# Reading an antibody interface with a MoaD/ThiS family protein

The target is a MoaD/ThiS family protein from Methanotrichaceae. Its site consists mostly of strands, which offer both hydrophobic and charged side chains, along with part of a helix and the following loop.

Target sequence: MRALKIRIRADGLVTERTVDLDRDLTYDQLFMLLNINPETVVALLEGHPVPADDLVEAKDLEIVRVVSSG

Starting antibody Fv: VH: EVQLVESGGGLVQPGGSLRLSCAASGFTFSGYAMNWVRQAPGKGLEWVGEIHPKRLGSTTHYAESVKGRFTISRDDSKNSLYLQMNSLKTEDTAVYYCARTETGTLNNVIIYTGLDPWGQGTTVTVSS VL: DIVMTQTPLSLSVTPGQPASISCKSSQSLLDFFGVQMLNWVLQKPGQSPQRLIYEASKRASGVPDRFSGSGSGTDFTLKISRVEAEDVGVYYCMQDLTLPTFGQGTKLEIK

Modelled complex:
């Protein structure tokens, strides 16, 4: 079981949640388990976007809501 | 059996200092965030602060009413939580509880929410 | 800080009758993941607080099913379907979306 601290920047707010993961997950799989539409967010590691199909290996993650524009 | 036992309460004059302890047993103390909550005589509950586990950087947060005066620390080798209270005011008179941040679930992911268990409390009286 | 407002502040109930306690928050308690970050805590006379409800509606271990929590966003309710003598005490709502804050408490008495 591995702890992951998630800083969420969305809707003009910054909040933080900690979750424990019981297996290796890609960012896509993590978003699905956390009820996040992966098309609406970008995951950042120390300010740099990561591909959605990369494995989640960090202990700290920032998730930013992406404004959808046609 | 999960237990939390506070100690170190007593009578202290305004401007004084006091250190509270919370002894934990029956669970992996190092894995949990821990909290202090207080209750003034005849009043409701007021959250005082928290400390995260070491794997999350032992980060602390405090209620505005105590920020700069109180310091939370932990010693995982002793399964102990501490509250150092400085510059005490009469408003700090209360029963002080330690409490563990408990878990909930989201689609087989463990999240942290709620406080369980609570200790029995230790009484701090700040009076001339 | 998120302000938590409970009503009523005091409630007298005949044994076997239902009871309902309201908790209103100054802003939504729905987190980014869709979890309602609202808890209910009971403090029985002369005892330490104990966890009743978490995530707005989930009963903590050992809590009888006569206790139920509901609500979303800013409006939450704790219901006791049939009050028993052992249910006396002060009920607090608590949010932990941000730094935790408590409601004022609702004292439940038997009449």
């Amino acid at each position: 079981m591995r702890a992951l601290k998630i800083r969420i920047r969305a809707d003009g707010l910054v909040t933080e949640r900690t979750v424990d993961l019981d297996r290796d997950l890609t960012y896509d799989q993590l978003f699905m388990l956390l009820n996040i539409n992966p098309e609406t967010v970008v995951a950042l590691l120390e300010g740099h976007p990561v591909p959605a199909d990369d494995l989640v290996e960090a202990k700290d993650l920032e998730i930013v809501r992406v404004v959808s524009s046609g | 059996e999960v237990q939390l036992v506070e100690s170190g309460g007593g009578l202290v004059q305004p401007g004084g200092s006091l250190r509270l302890s919370c002894a934990a047993s029956g669970f992996t103390f190092s894995g949990y965030a821990m909290n202090w909550v207080r209750q003034a005589p005849g009043k409701g509950l007021e959250w005082v602060g928290e400390i995260h586990p070491k794997r999350l950087g032992s980060t602390t947060h405090y209620a505005e009413s105590v920020k700069g005066r109180f310091t939370i620390s932990r010693d995982d080798s002793k399964n102990s939580l501490y509250l150092q209270m400085n510059s005490l005011k009469t408003e700090d008179t209360a029963v002080y509880y330690c409490a563990r941040t408990e878990t909930g679930t989201l689609n087989n992911v463990i999240i942290y929410t709620g406080l369980d268990p609570w200790g029995q409390g230790t009484t701090v009286t700040v009076s001339s | 800080d998120i302000v938590m407002t409970q009503t009523p502040l005091s409630l007298s109930v005949t044994p076997g009758q239902p009871a309902s306690i309201s908790c209103k928050s100054s802003q939504s308690l729905l987190d980014f993941f869709g979890v309602q970050m609202l808890n209910w805590v009971l403090q029985k006379p002369g005892q330490s607080p104990q966890r009743l409800i978490y995530e707005a509606s989930k009963r903590a271990s050992g809590v009888p099913d006569r206790f139920s929590g509901s609500g979303s966003g800013t409006d939450f309710t704790l219901k006791i379907s049939r009050v028993e003598a052992e249910d006396v005490g002060v009920y607090y709502c608590m949010q932990d979306l941000t730094l935790p804050t408590f409601g004022q408490g609702t004292k439940l008495e038997i009449k």

Every structure and outcome here is a computational prediction, not a measurement. Numbering is sequential along each chain. Binder residues are marked VH or VL, and all others belong to the target.

## Contacts along the strand and helix

The first variant is VH R55→Q + VL M37→L. VH R55 forms a salt bridge with target D20, while VL M37 only grazes R17. The pair is predicted to be harmless but no better, so the starting design stays. The glutamine rests against target A3 and the leucine against R17, and this packing may offset the lost salt bridge.

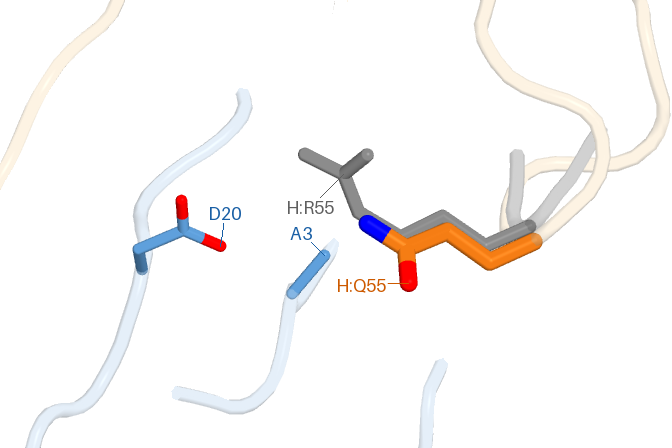
VH R55→Q beside target A3 and D20, with the old side chain gray, the new one orange and target residues blue. Only one of the repeated predictions is pictured each time, with dashes for its possible hydrogen bonds; only those that persist from model to model count as bonds in the text.

Next comes VH I110→K + VL F33→Q. VH I110 lies against target M1 and D20 and pairs its backbone with that of D20. VL F33 contacts target I8, R17, L34 and I36, with a backbone hydrogen bond to N35. This variant scores below the start. It cannot be placed reliably on the target, perhaps because two hydrophobic side chains become polar, though either mutation could be responsible.

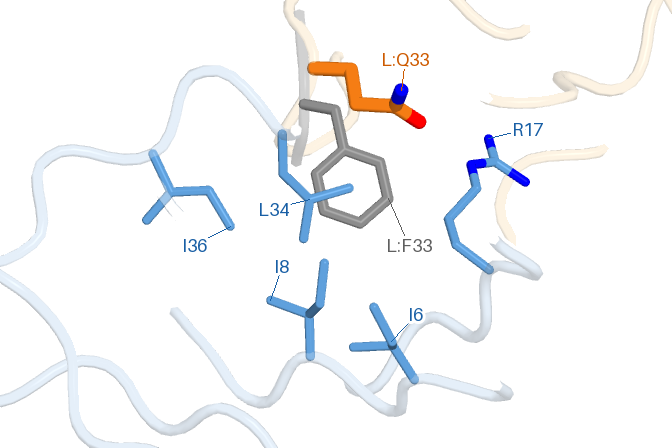
VL F33→Q among target I6, I8, R17, L34 and I36.

In VH G31→D + VH L106→I, the original glycine has no consistent target contact, and the leucine, in CDR-H3, leans on L34 of the target helix. The variant outperforms the start in silico and becomes the best design so far, so both mutations carry forward. The isoleucine still meets L34, and the aspartate finds no steady partner. These contacts do not explain the gain.

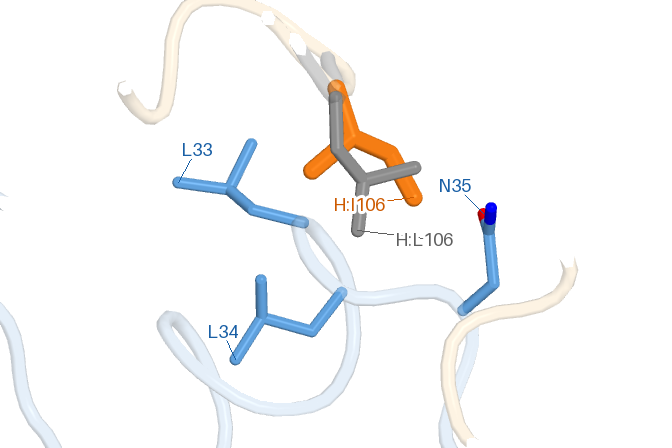
VH L106→I near target L33, L34 and N35.

VH I111→Y changes a CDR-H3 residue that brushes target R17, T18 and V19. It is predicted to diminish binding and is dropped. The tyrosine only skims T18 and V19, although VL L97 gains a backbone hydrogen bond to R17. The ring seems to add bulk without adding useful packing.

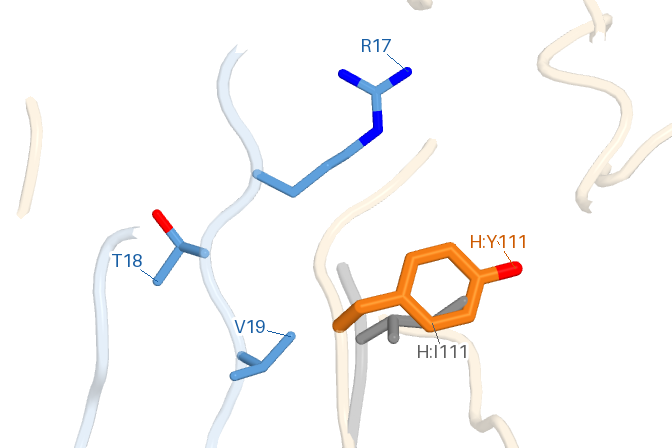
VH I111→Y alongside target R17, T18 and V19.

## CDR-L1 and CDR-H3 on the hydrophobic surface

VL F33→D replaces the ring that sits among target I8, R17, L34 and I36. The mutation is computed to be strongly unfavorable, and no dependable bound arrangement emerges. Because it comes alone, the loss can be assigned to this position. Aspartate probably gives up hydrophobic packing and pays a price for shedding water in largely nonpolar surroundings.

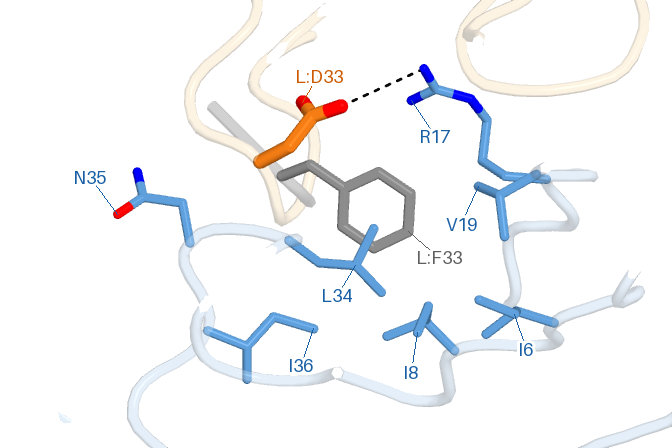
VL F33→D with nearby target residues, including I8, R17, L34 and I36.

VH N107→A + VH V109→K alters CDR-H3 where it meets the helix. VH N107 touches target L33 and hydrogen bonds to its backbone and to N35, while VH V109 nestles against V19, L33 and L34. The variant scores far below the best design so far. Its position on the target is uncertain. Lost hydrogen bonds, a charge brought to a hydrophobic patch, or both could account for this.

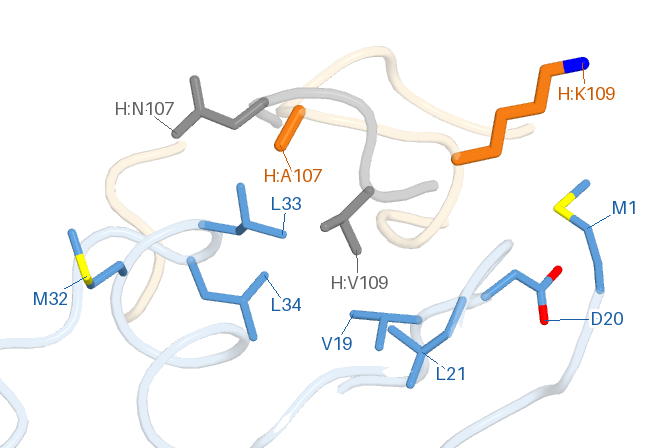
VH N107→A + VH V109→K laid onto the earlier design's pose, near target V19, D20, L33 and L34.

Back in CDR-L1, the next variant is VL F32→D + VL M37→E. VL F32 reaches target I8, A10, I36, I63 and R65, and VL M37 now rests on R17. Together the mutations are predicted to be very harmful, leaving no well-defined complex. Acids might seem good partners for the two target arginines, but any attraction apparently fails to replace the nonpolar packing.

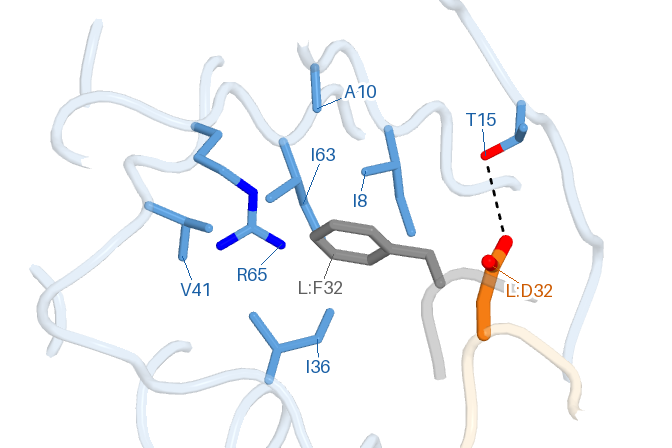
VL F32→D amid target I8, A10, I36, I63 and R65.

## The strand face around target R17 and T18

VH L56→F + VL D31→K involves a leucine that contacts target T18 and an aspartate that forms a salt bridge with R17. Predicted binding diminishes sharply, and the new contacts cannot be read with confidence. Lysine beside target R17 would plausibly turn attraction into repulsion, although the larger ring at VH 56 may also contribute.

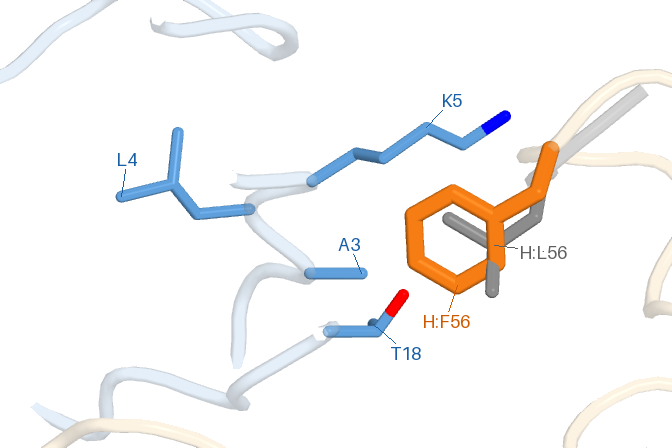
VH L56→F laid onto the earlier design's pose, beside target A3, L4, K5 and T18.

With VH A33→W + VH H52→Q, neither original residue touches the target consistently. The pair is predicted to boost binding, and this becomes the best design so far. The tryptophan reaches from CDR-H1 to pack against target T18, while the glutamine in CDR-H2 lightly touches K5 and E16. Bringing two idle positions into the interface is a likely reason, though their contributions cannot be separated.

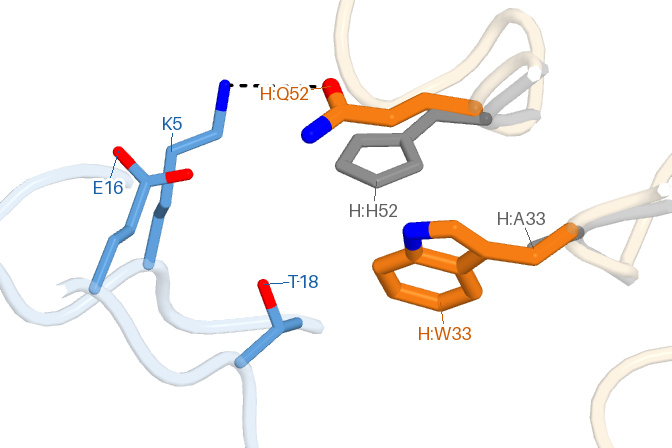
VH A33→W + VH H52→Q facing target K5, E16 and T18.

VH W33→N + VL F33→V exchanges two aromatic residues: the tryptophan on target T18 and the phenylalanine on I8, R17, L34 and I36. In silico, the variant underperforms by a wide margin. No trustworthy binding geometry results. Valine is hydrophobic but may be too short to cover the patch, and removing the tryptophan could also matter.

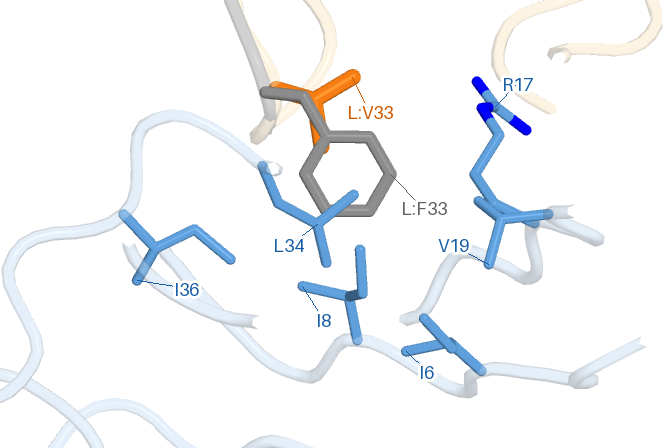
VL F33→V near target I8, R17, L34 and I36.

VH Y112→P replaces a CDR-H3 tyrosine that lies against target T18 and D20 and hydrogen bonds to D20. It scores far above the best design so far and is carried forward. The proline itself makes only a glancing contact with target R17, but the surrounding interface shifts. VH Q52 gains a hydrogen bond to target E16, VH T59 gains one to K5, and VH L56 picks up A3. Meanwhile, VH I106 leaves target L34, and VH N107 loses its packing and hydrogen bond with L33. Proline restricts the backbone, so it may reshape the loop and let CDR-H2 settle closer to the strands. Removing the bulky ring could help as well.

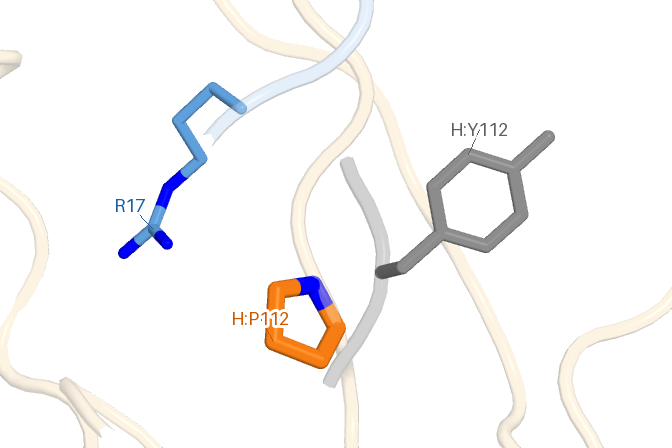
VH Y112→P near target R17, with the old binder laid onto the new pose.

VL D31→N swaps the aspartate in the salt bridge with target R17 for its neutral amide. This is computed to be highly unfavorable. The asparagine hardly reaches R17, and VH R55 loses contact with target A3. Since the two side chains are nearly the same size, the negative charge is probably what matters, which also fits the earlier variant with lysine here.

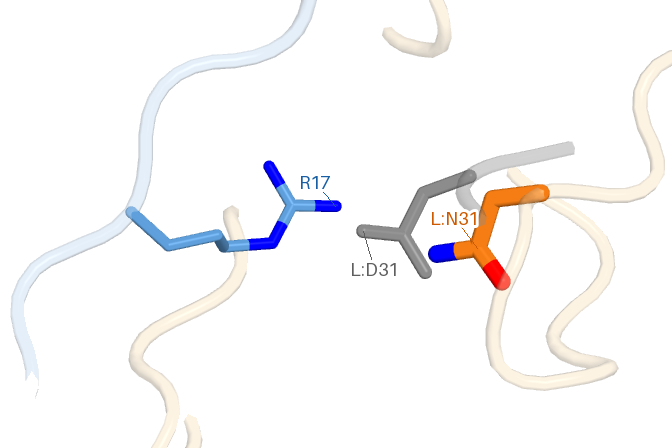
VL D31→N opposite target R17.

## CDR-H2 and the strand carrying target K5

In VH L56→D + VH N107→I, the leucine covers target A3, K5 and T18 and makes a backbone hydrogen bond to K5. The asparagine now touches target L34 and N35. The combination is predicted to diminish binding greatly. The aspartate keeps the backbone bond and hydrogen bonds to T18 but lacks the leucine's packing, and the isoleucine retains only L34. Elsewhere, VH W33 leaves target T18, VH R55 leaves A3, and VL Q27 gains L13. VH N108 trades its hydrogen bond with the target L33 backbone for bonds to the D20 backbone. The new polar contacts seem a poor exchange for the lost packing.

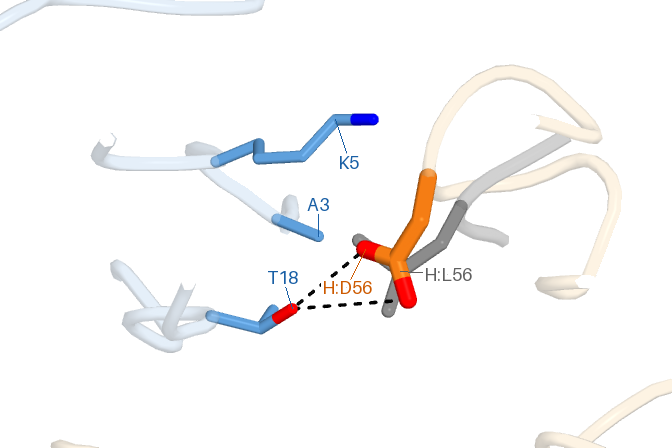
VH L56→D beside target A3, K5 and T18.

VH L56→Y + VH N108→Y changes the same leucine on target A3, K5 and T18, plus an asparagine that touches L33 and hydrogen bonds to its backbone. This variant scores below the best design so far. VH Y56 keeps A3, T18 and the backbone bond to K5, but trades packing against K5 for packing and a hydrogen bond with D20. VH Y108 touches L33 without the hydrogen bond. VL F33 gains target I6, while VH R55 loses A3 and VH V109 loses L34. The larger rings may disturb the fit of their neighbors.

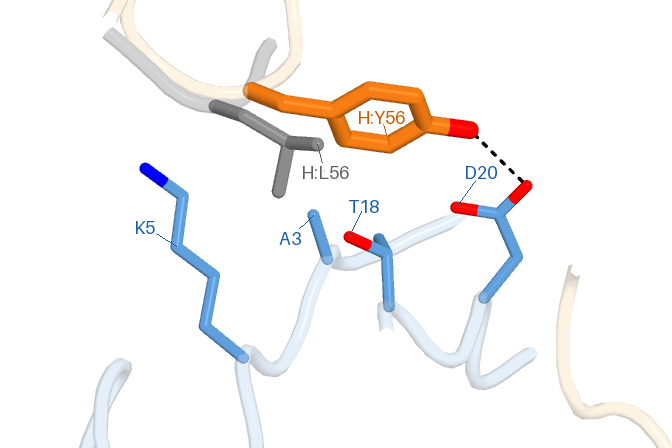
VH L56→Y among target A3, K5, T18 and D20.

In VH Q52→D + VL F33→R, the glutamine hydrogen bonds to target K5 and E16, and the phenylalanine sits on I8 and I36. The pair is predicted to be severely harmful, and the binder has no convincing placement. Aspartate may be repelled by E16, while arginine brings charge to a hydrophobic patch. Either could explain the loss.

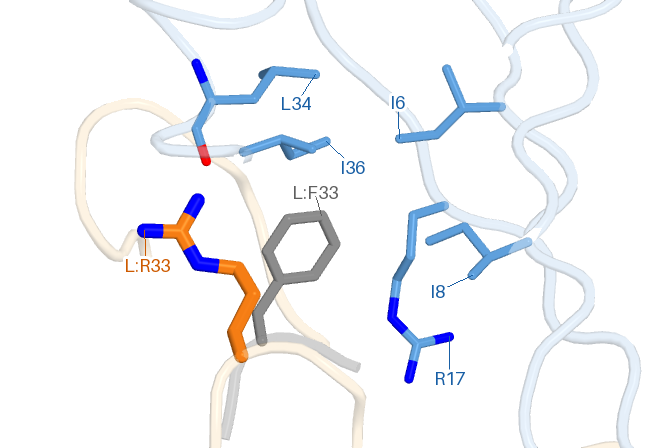
VL F33→R laid onto the earlier design's pose, near target I6, I8, R17, L34 and I36.

## The whole interface

The best design overall carries VH G31→D + VH A33→W + VH H52→Q + VH L106→I + VH Y112→P, with VL unchanged. It scores far above the start, and its interface is predicted with confidence.

Final sequence: VH: EVQLVESGGGLVQPGGSLRLSCAASGFTFSDYWMNWVRQAPGKGLEWVGEIQPKRLGSTTHYAESVKGRFTISRDDSKNSLYLQMNSLKTEDTAVYYCARTETGTINNVIIPTGLDPWGQGTTVTVSS VL: DIVMTQTPLSLSVTPGQPASISCKSSQSLLDFFGVQMLNWVLQKPGQSPQRLIYEASKRASGVPDRFSGSGSGTDFTLKISRVEAEDVGVYYCMQDLTLPTFGQGTKLEIK

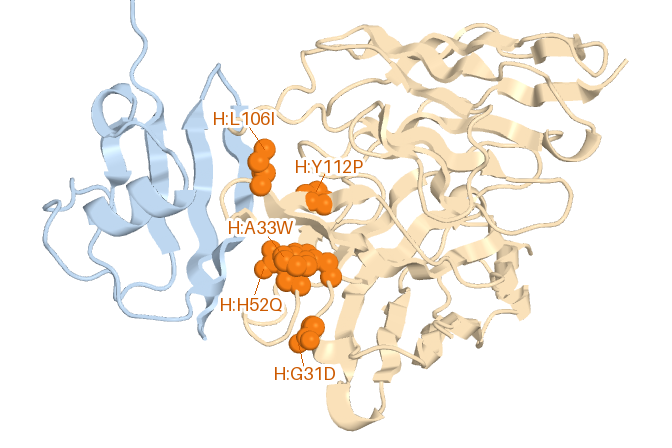
The final complex, with the target pale blue, the binder pale orange and side chains that differ from the start as orange spheres.

The predictions favor a CDR-L1 with aromatic rings at VL 32 and 33 covering target I8 and I36, and an acid at VL 31 facing R17. Single mutations support VL F33 and VL D31, whereas the case for VL F32 rests on its contacts and a paired change.

Along the strands, they favor tryptophan at VH 33 against target T18, together with a neutral amide at VH 52 linking K5 and E16, and leucine at VH 56. In CDR-H3, proline is strongly preferred to tyrosine at VH 112. In that arrangement, VH I110 pairs its backbone with target T18, the small hydrophobic VH V109 meets R17 and L34, and asparagines at VH 107 and 108 line the end of the helix.

The predictions argue against charges on the hydrophobic patches, neutralizing VL D31, adding a tyrosine ring at VH 111, and giving up established packing for extra hydrogen bonds.